# Editing a minibinder against 8-oxo-dGTP diphosphatase

An aspartate sits on a strand of the target, offering a binder both backbone hydrogen bonds and a negative charge. The protein is 8-oxo-dGTP diphosphatase from Gammaproteobacteria, and the binder has 87 residues. All structures and outcomes here are computed predictions, and none comes from an assay.

Target sequence: MKQVLVTAAAILNSKGELLIAKRPDDKHQGGLWEFPGGKVEAGEEILTALDRELFEELGIKTLAAKPLIKVSHDYLDKSVVLDVWVVTEFSGKAEGREGQEVRWIVHSDIDSYTFPAANLPIIEAFKNYIGENLG

Starting binder: SPHPKFRLLTIIIYDARGRIIAVHPADLEDIRSWDEIYRVAREKARRAVRLMDIDLSRPLTARIFVEVDGEVRELLGLRSLRAYLAQ

The predicted pose of the binder on its target:
């Protein structure tokens, strides 16, 4: 059975804003918002993959991250594991380097944005993180 | 249909503070009875722990839900994930 490991991040800046990215309209689930990230390559450590993907997509260097939630799904022909982190410190200025729209949002506005249904557990985990760490 | 139709099983794993640390939905195929779903739930829970490398030395709890005949129902609430899987 084939296993796909993906890593992604809830990226917080010093103002408490969350970075979200919009999927291009011509891709699967296009027009929906998502947490930045990508596939972990064979033999690659999770945080190395996250730092690489965030640099490629956003131009930022990850300096501190904490685990948030793991989500997996067993399909008939493959398993997908999504390993999600909160990035609390980074350097550089985030911009959509691959043509995607990126947006800093006030974390309390997250419910105003439409995410794929599979990401709802990530949103709930993020809200719990915020409640415990910001107030 | 004269038999329950199970379509999805979802396992949610919580830490000692009640925070969700993992979620594992699994597509179900060819399950026709309530007795069978309890066996399948344990198998899927073991798989979830393996796939996500869940540390069973932690005091983890879990809830297991099934989608059956278009309705989501809680199948099990586990006060100790480790004890459940040790059976």
């Amino acid at each position: 059975m084939k296993q796909v490991l993906v890593t992604a991040a809830a990226i917080l800046n010093s103002k408490g804003e969350l970075l979200i990215a919009k999927r291009p309209d011509d891709k699967h689930q296009g027009g929906l918002w998502e947490f930045p990230g990508g596939k972990v390559e064979a033999g690659e450590e999770i945080l190395t993959a996250l730092d690489r993907e965030l640099f490629e997509e956003l131009g930022i260097k990850t300096l501190a991250a904490k685990p948030l939630i793991k989500v997996s799904h067993d399909y008939l022909d493959k398993s997908v594991v999504l390993d999600v982190w909160v990035v609390t410190e980074f350097s550089g200025k985030a911009e959509g380097r691959e043509g995607q729209e990126v947006r800093w949002i006030v974390h309390s506005d997250i419910d105003s944005y439409t995410f794929p249904a599979a990401n709802l557990p990530i949103i709930e985990a993020f809200k719990n993180y915020i409640g415990e760490n910001l107030g | 249909s004269p038999h329950p139709k199970f379509r999805l099983l979802t396992i949610i794993i919580y830490d000692a503070r009640g925070r969700i640390i993992a979620v594992h939905p699994a597509d179900l195929e060819d399950i026709r009875s309530w007795d069978e779903i309890y066996r399948v739930a344990r198998e899927k829970a073991r798989r979830a722990v393996r796939l996500m490398d869940i540390d069973l030395s932690r005091p983890l709890t879990a809830r297991i839900f099934v989608e059956v005949d278009g309705e989501v129902r809680e199948l099990l609430g586990l006060r100790s994930l480790r004890a459940y899987l040790a059976q």

The binder's second strand pairs with the target's backbone from Lys70 to Asp74, the aspartate in question. Its first helix lies alongside, contributing Arg47, Leu51 and Met52. Below, residues belong to the binder unless marked as the target's.

## 1. p.Ala22Lys

Ala22, on the pairing strand, only grazes target Ile69 and Lys70. The short version for p.Ala22Lys: likely much worse binding.

The binder can no longer be placed reliably. A long, charged side chain may not fit here, especially beside the target's own lysine.

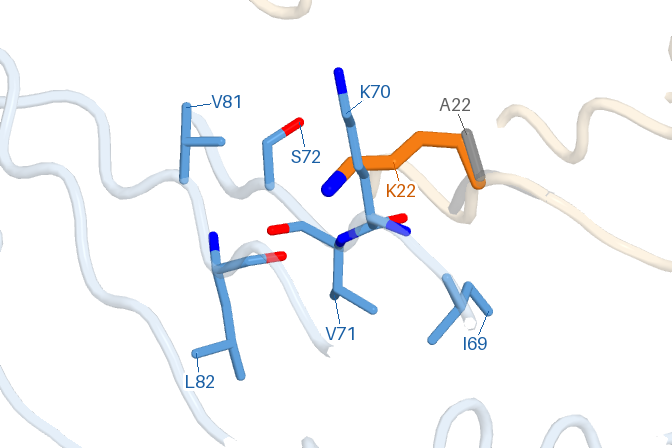
p.Ala22Lys overlaid on the earlier pose near target Ile69 and Lys70, with the old side chain gray, the new one orange and target residues blue. In every panel, a dashed line is a polar contact in that particular model; the text counts only contacts that most of the models share.

## 2. p.Leu51Gln

Leu51, in the first helix, rests against target Gln3 and Ser79. For binding to the target, p.Leu51Gln is predicted to be beneficial, and this becomes the best design so far.

Gln51 hydrogen-bonds to target Ser72, Asp74 and Ser79, while Arg47 loses its bond to that last serine. An amide plausibly suits this polar patch.

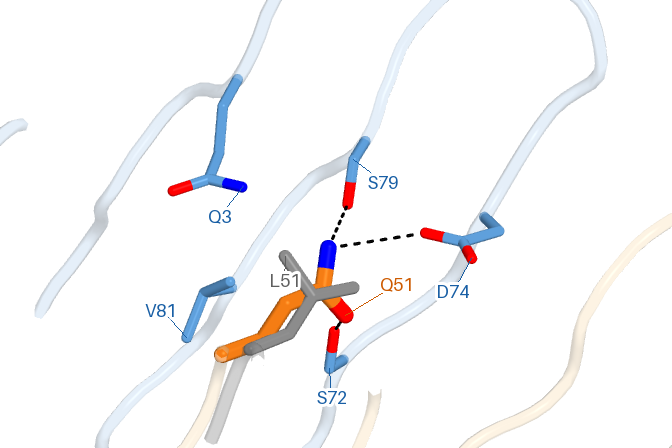
p.Leu51Gln with target Gln3, Ser72, Asp74 and Ser79.

## 3. p.Glu29Trp

Glu29, in the loop after the pairing strand, touches target Leu76. Introduced into the best design so far, p.Glu29Trp produces a large predicted loss in binding.

Trp29 finds no lasting contact, and His24 and Pro25 lose their hydrogen bonds to target Asp74. The bulky ring may unsettle this end of the strand.

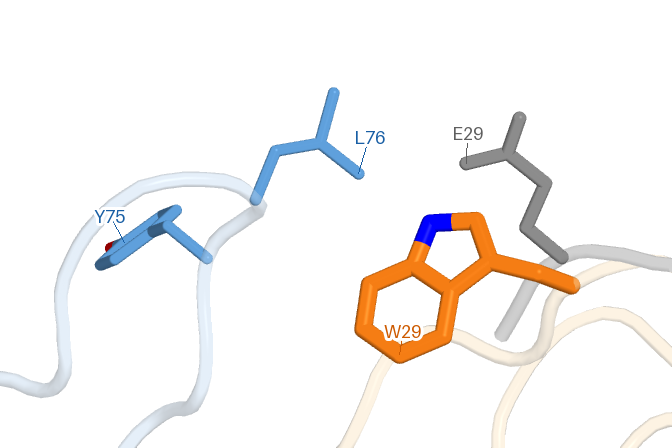
p.Glu29Trp with target Tyr75 and Leu76.

## 4. p.Asp27Val and p.Glu29Leu

Asp27 hydrogen-bonds to target His73, pairs with the backbone of target Asp74 and touches target Tyr75 and Leu76, the last of which Glu29 also contacts. Note on this pair: it sharply weakens predicted affinity.

Neither new residue holds on to the target, and target Asp74 loses its backbone bond to Pro25 and a salt bridge with Lys44. This stretch may prefer polar residues, but the edits cannot be judged separately.

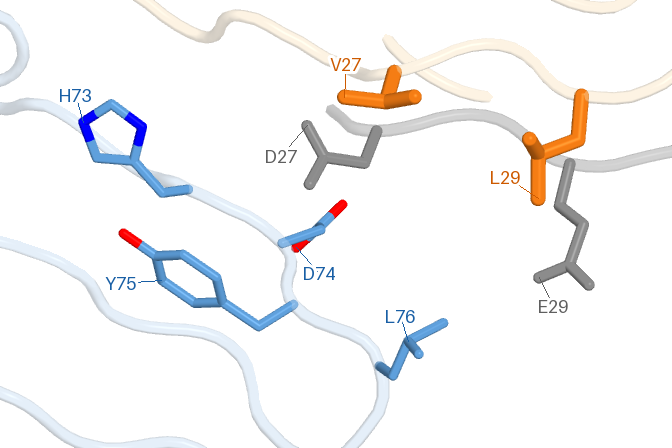
p.Asp27Val and p.Glu29Leu with target His73 to Leu76.

## 5. p.His24Tyr

His24, midway along the strand, lies against target Ser72 and Asp74 and hydrogen-bonds to both. The verdict on p.His24Tyr: a badly impaired binder, as modelled.

Tyr24 still touches both but bonds only to the aspartate, and Gln51 loses its own bond to that residue. The smaller imidazole probably fits this polar network better.

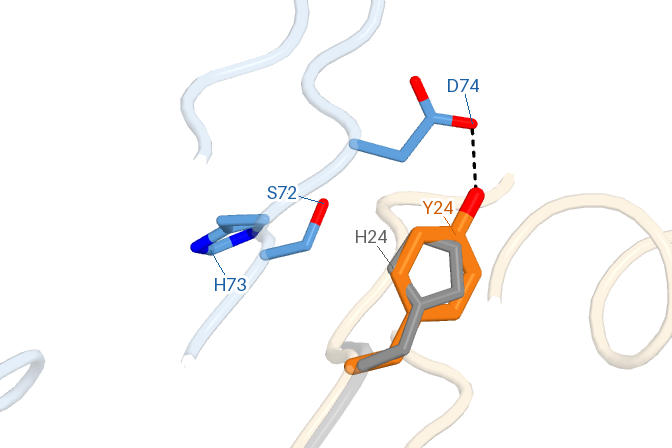
p.His24Tyr with target Ser72, His73 and Asp74.

## 6. p.Ala26Lys

Ala26, further along the strand, just brushes target Asp74. Outcome of p.Ala26Lys: it is predicted to destabilize the complex severely.

No dependable binding mode emerges. Although lysine complements the nearby charge, there may be too little room for it.

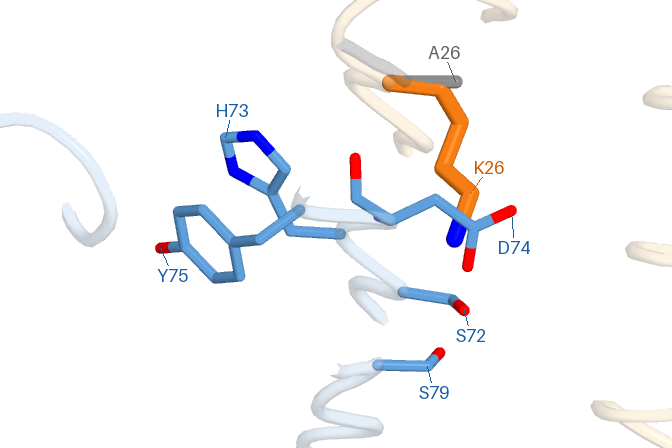
p.Ala26Lys overlaid on the earlier pose near target Ser72 to Tyr75 and Ser79.

## 7. p.Ala26His and p.Met52His

Ala26 has only its faint contact, whereas Met52, in the helix, lies across target Lys70, Val71 and Ser72 and makes a backbone hydrogen bond to the lysine. The short version for this pair: likely far worse binding.

The binder's placement becomes uncertain. Crowding at 26 would agree with design 6, but losing the flexible methionine could also be responsible.

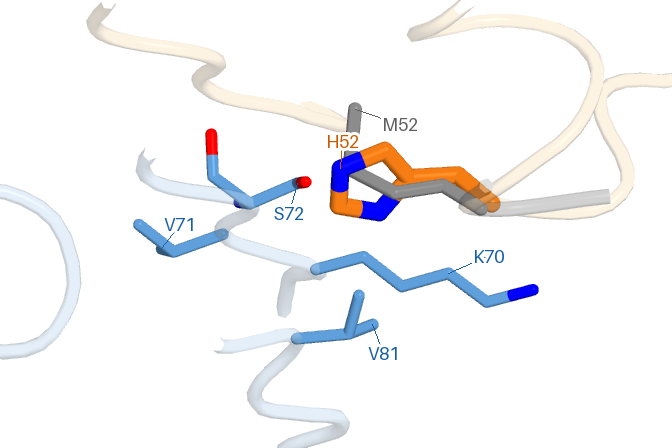
p.Met52His overlaid on the earlier pose near target Lys70, Val71, Ser72 and Val81.

## 8. p.Leu28Val

Leu28, in the loop, makes only glancing contact with target Leu76. For binding, p.Leu28Val is predicted to be very harmful.

The model cannot settle on a complex, which so faint a contact does not explain. Valine's shorter, β-branched side chain might disturb the binder's own loop.

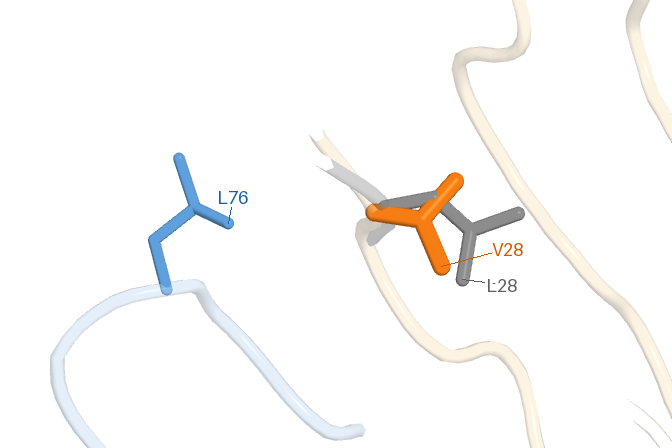
p.Leu28Val with target Leu76.

## 9. p.Asp27His and p.Gln51Leu

Asp27 engages target His73 through Leu76, and Gln51 bonds to target Ser72, Asp74 and Ser79. Introduced together, these edits produce a predicted gain in binding, giving a new best design so far.

His27 has no persistent contact. Leu51 returns to target Gln3 and Ser79, and Arg47 regains its bond to that serine. With leucine restored, only His27 separates this design from the start, so it appears helpful in that background, though the contacts do not show why.

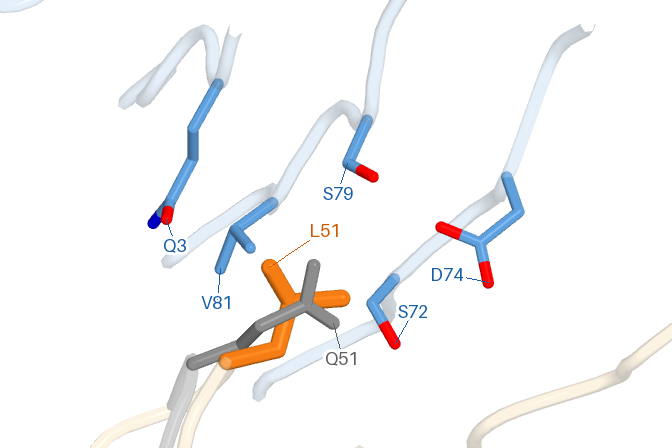
p.Gln51Leu with target Gln3, Ser72, Asp74 and Ser79.

## 10. p.Arg19Asn and p.Ala22Asp

Arg19, in the loop before the strand, forms a salt bridge with target Glu132, and Ala22 skims target Ile69 and Lys70. Note on these edits: they greatly weaken predicted affinity.

No trustworthy arrangement is found. Removing the charge pair, forcing a carboxylate into a tight spot, or both could account for it.

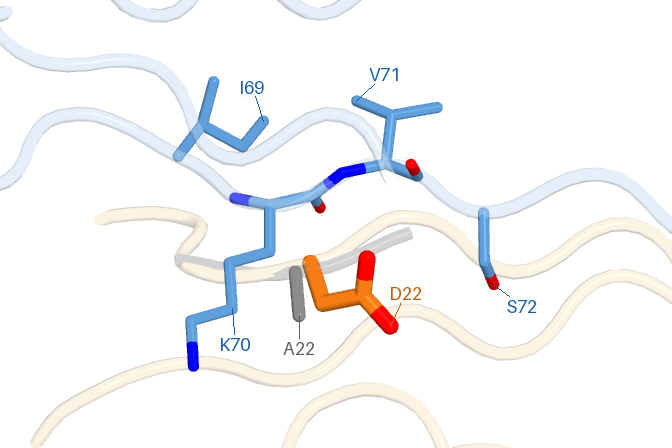
p.Ala22Asp overlaid on the earlier pose near target Ile69 to Ser72.

## 11. p.Val23Thr and p.Leu51Lys

Val23 pairs with the backbone of target Lys70 and Ser72 and touches target Pro121, while Leu51 meets target Gln3 and Ser79. The verdict on this variant: a heavily impaired binder, by prediction.

Thr23 keeps the pairing and adds contact with target Val71. Lys51 bonds to target Ser72 and Ser79 and forms a salt bridge with target Asp74, while Arg47 loses its serine bond. These attractive contacts do not explain the loss. Shedding water from two newly polar groups may be costly, but neither edit is isolated.

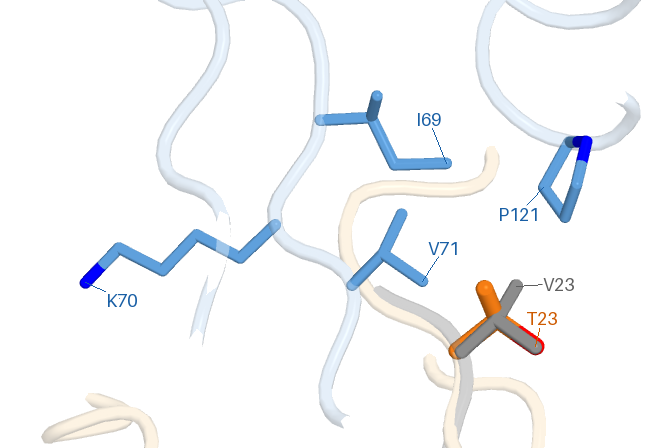
p.Val23Thr with target Ile69, Lys70, Val71 and Pro121.

## 12. p.Ala22Trp

Ala22 still has only slight contact with target Ile69 and Lys70. Outcome of p.Ala22Trp: strong destabilization of the modelled complex.

The binder has no well-defined position. Since a neutral ring fares as poorly as lysine, size is a likelier problem than charge.

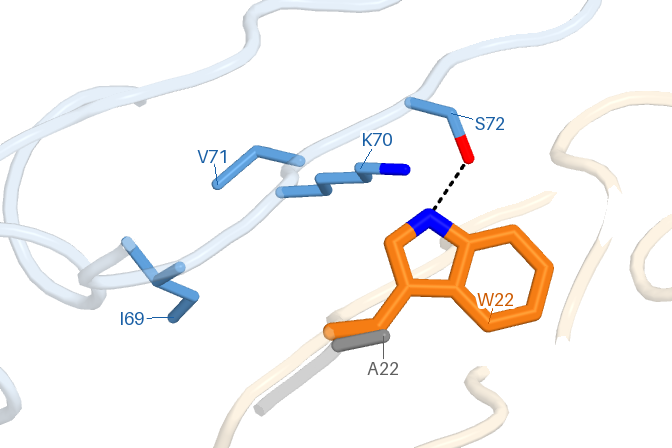
p.Ala22Trp with target Ile69 to Ser72.

## 13. p.Ala22Tyr and p.Val23Trp

Ala22 grazes the target strand, and Val23 pairs with it while touching target Pro121. The short version for these edits: likely much poorer binding.

Docking is again unreliable. Tyr22 fits the pattern of crowding at that position, so little can be concluded about Trp23.

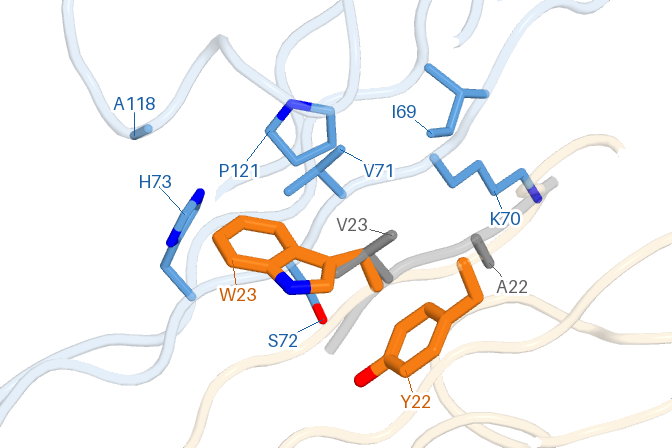
p.Ala22Tyr and p.Val23Trp overlaid on the earlier pose near target Ile69 to His73, Ala118 and Pro121.

## 14. p.Met52Pro

Met52 covers target Lys70, Val71, Ser72 and now Val81, and keeps its backbone bond to the lysine. For binding, p.Met52Pro is expected to be highly damaging.

The binder adopts a different pose, with Pro52 making no stable contact. Proline removes the long side chain and, lacking a backbone NH, probably distorts the helix.

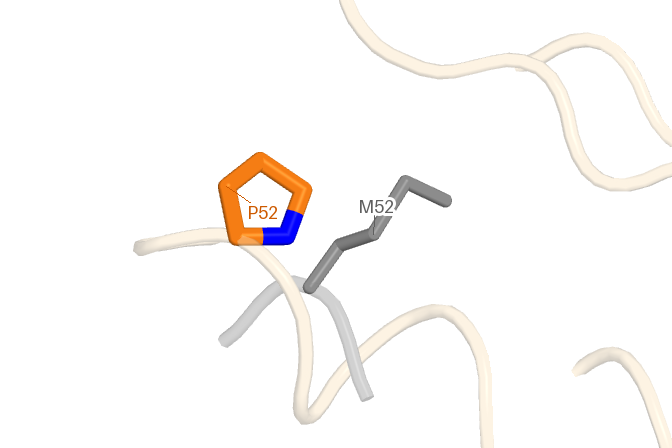
p.Met52Pro with the old binder overlaid on the new pose and no target residue near enough to draw.

## 15. p.Pro25Phe

Pro25, within the pairing strand, touches only target His73. Introduced into the best design so far, p.Pro25Phe produces a predicted gain in binding and is carried forward.

Phe25 nestles against target Val71, His73 and Pro121 and forms backbone bonds with target Ser72 and Asp74. His27 now also pairs with that aspartate and touches target Tyr75. The likely benefit is twofold: the ring covers a largely nonpolar patch, and the backbone gains the NH that proline lacks.

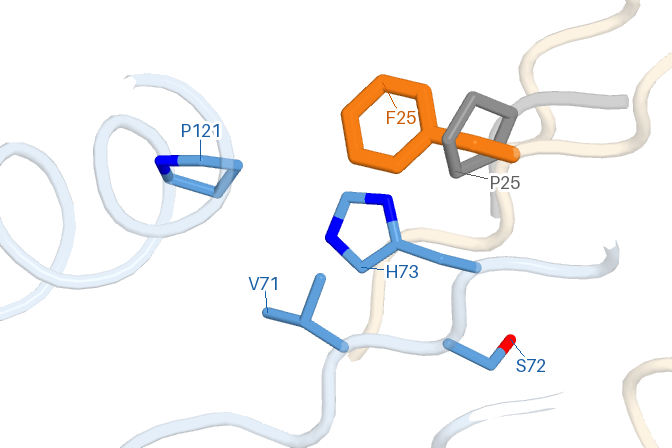
p.Pro25Phe with target Val71, Ser72, His73 and Pro121.

## 16. p.Glu29Asp

Glu29 leans on target Leu76. Note on p.Glu29Asp: it leaves predicted affinity about as is, and is not kept.

Asp29 retains the contact. Given the tryptophan and leucine variants, acidic character may matter more here than exact length.

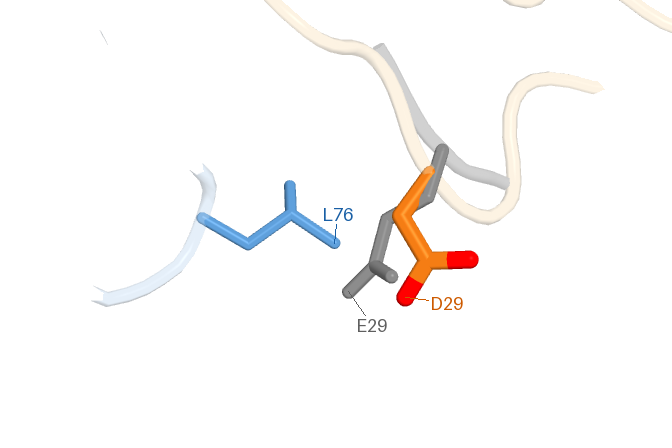
p.Glu29Asp with target Leu76.

## 17. p.Leu28Met

Leu28 lies at the fringe of target Leu76. The verdict on p.Leu28Met: a roughly equivalent binder by prediction, so leucine stays.

Met28 makes the same faint contact. Both residues are longer than valine and lack its β-branch, which may be what the loop needs.

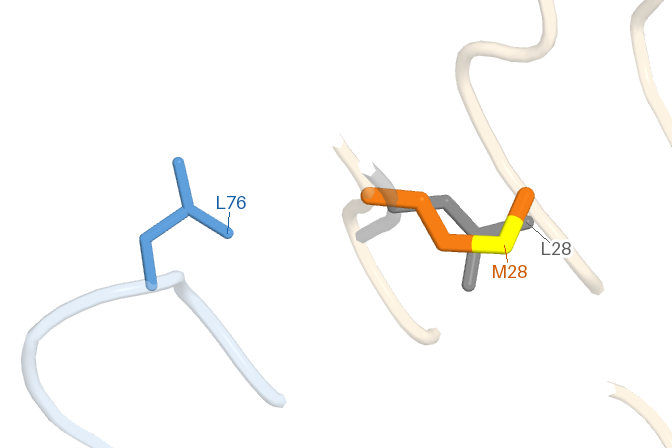
p.Leu28Met with target Leu76.

## 18. p.His27Asp and p.Asp53Glu

His27 pairs with target Asp74 and touches target Tyr75, while Asp53, in a loop, scarcely reaches target Lys70. Outcome of this pair: the modelled complex is essentially as stable as before, and neither edit is kept.

Asp27 preserves those contacts and adds a hydrogen bond to target His73 and contact with target Leu76. Glu53 remains marginal. With Phe25 present, histidine at 27 seems dispensable, unless the edits offset each other.

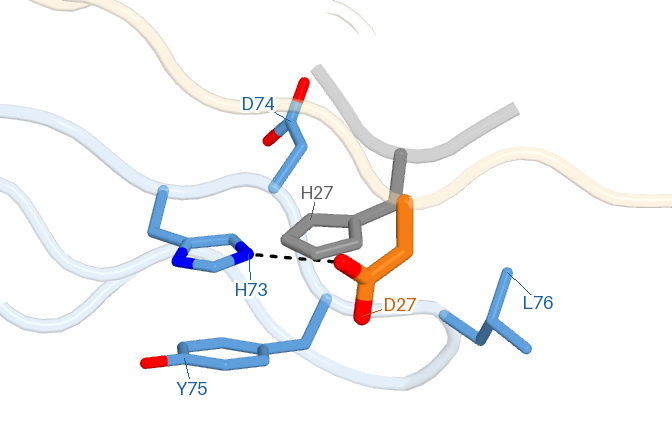
p.His27Asp with target His73 to Leu76.

## What the target wants from a binder

Design 15 is the best overall. It differs from the start by p.Pro25Phe and p.Asp27His, has a confidently modelled interface and is predicted to bind far better.

Final binder: SPHPKFRLLTIIIYDARGRIIAVHFAHLEDIRSWDEIYRVAREKARRAVRLMDIDLSRPLTARIFVEVDGEVRELLGLRSLRAYLAQ

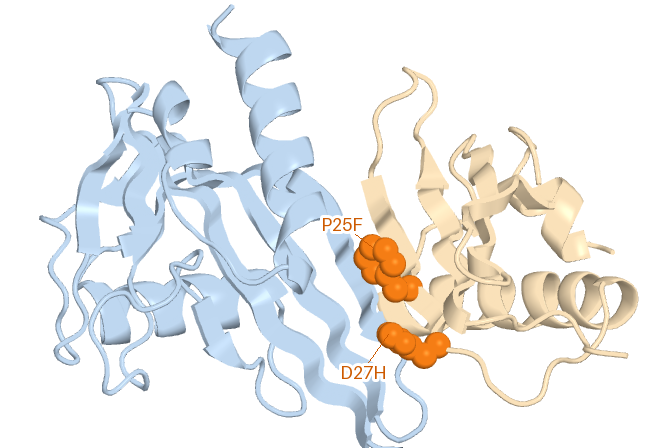
The final complex, with the target pale blue, the binder pale orange and side chains that differ from the start as orange spheres.

The predictions favor continuous strand pairing, with Ile21, Val23, Phe25 and His27 bonding to the backbone of target Lys70, Ser72 and Asp74. Along that strand they favor an aromatic ring at 25 over target Val71, His73 and Pro121, histidine at 24 beside target Ser72 and Asp74, and small alanines at 22 and 26. Position 27 appears to accept histidine or aspartate, 28 leucine or methionine, and 29 either acid.

In the helix, they favor Met52 across the target strand and accept leucine or glutamine at 51. Arg19 and Arg47 supply salt bridges to target Glu132 and Asp74, though neither is tested alone.

The predictions argue against long or bulky residues at 22 and 26, tyrosine at 24, proline at 25 or 52, valine at 28 and tryptophan at 29. Extra polar contacts alone do not ensure better predicted binding.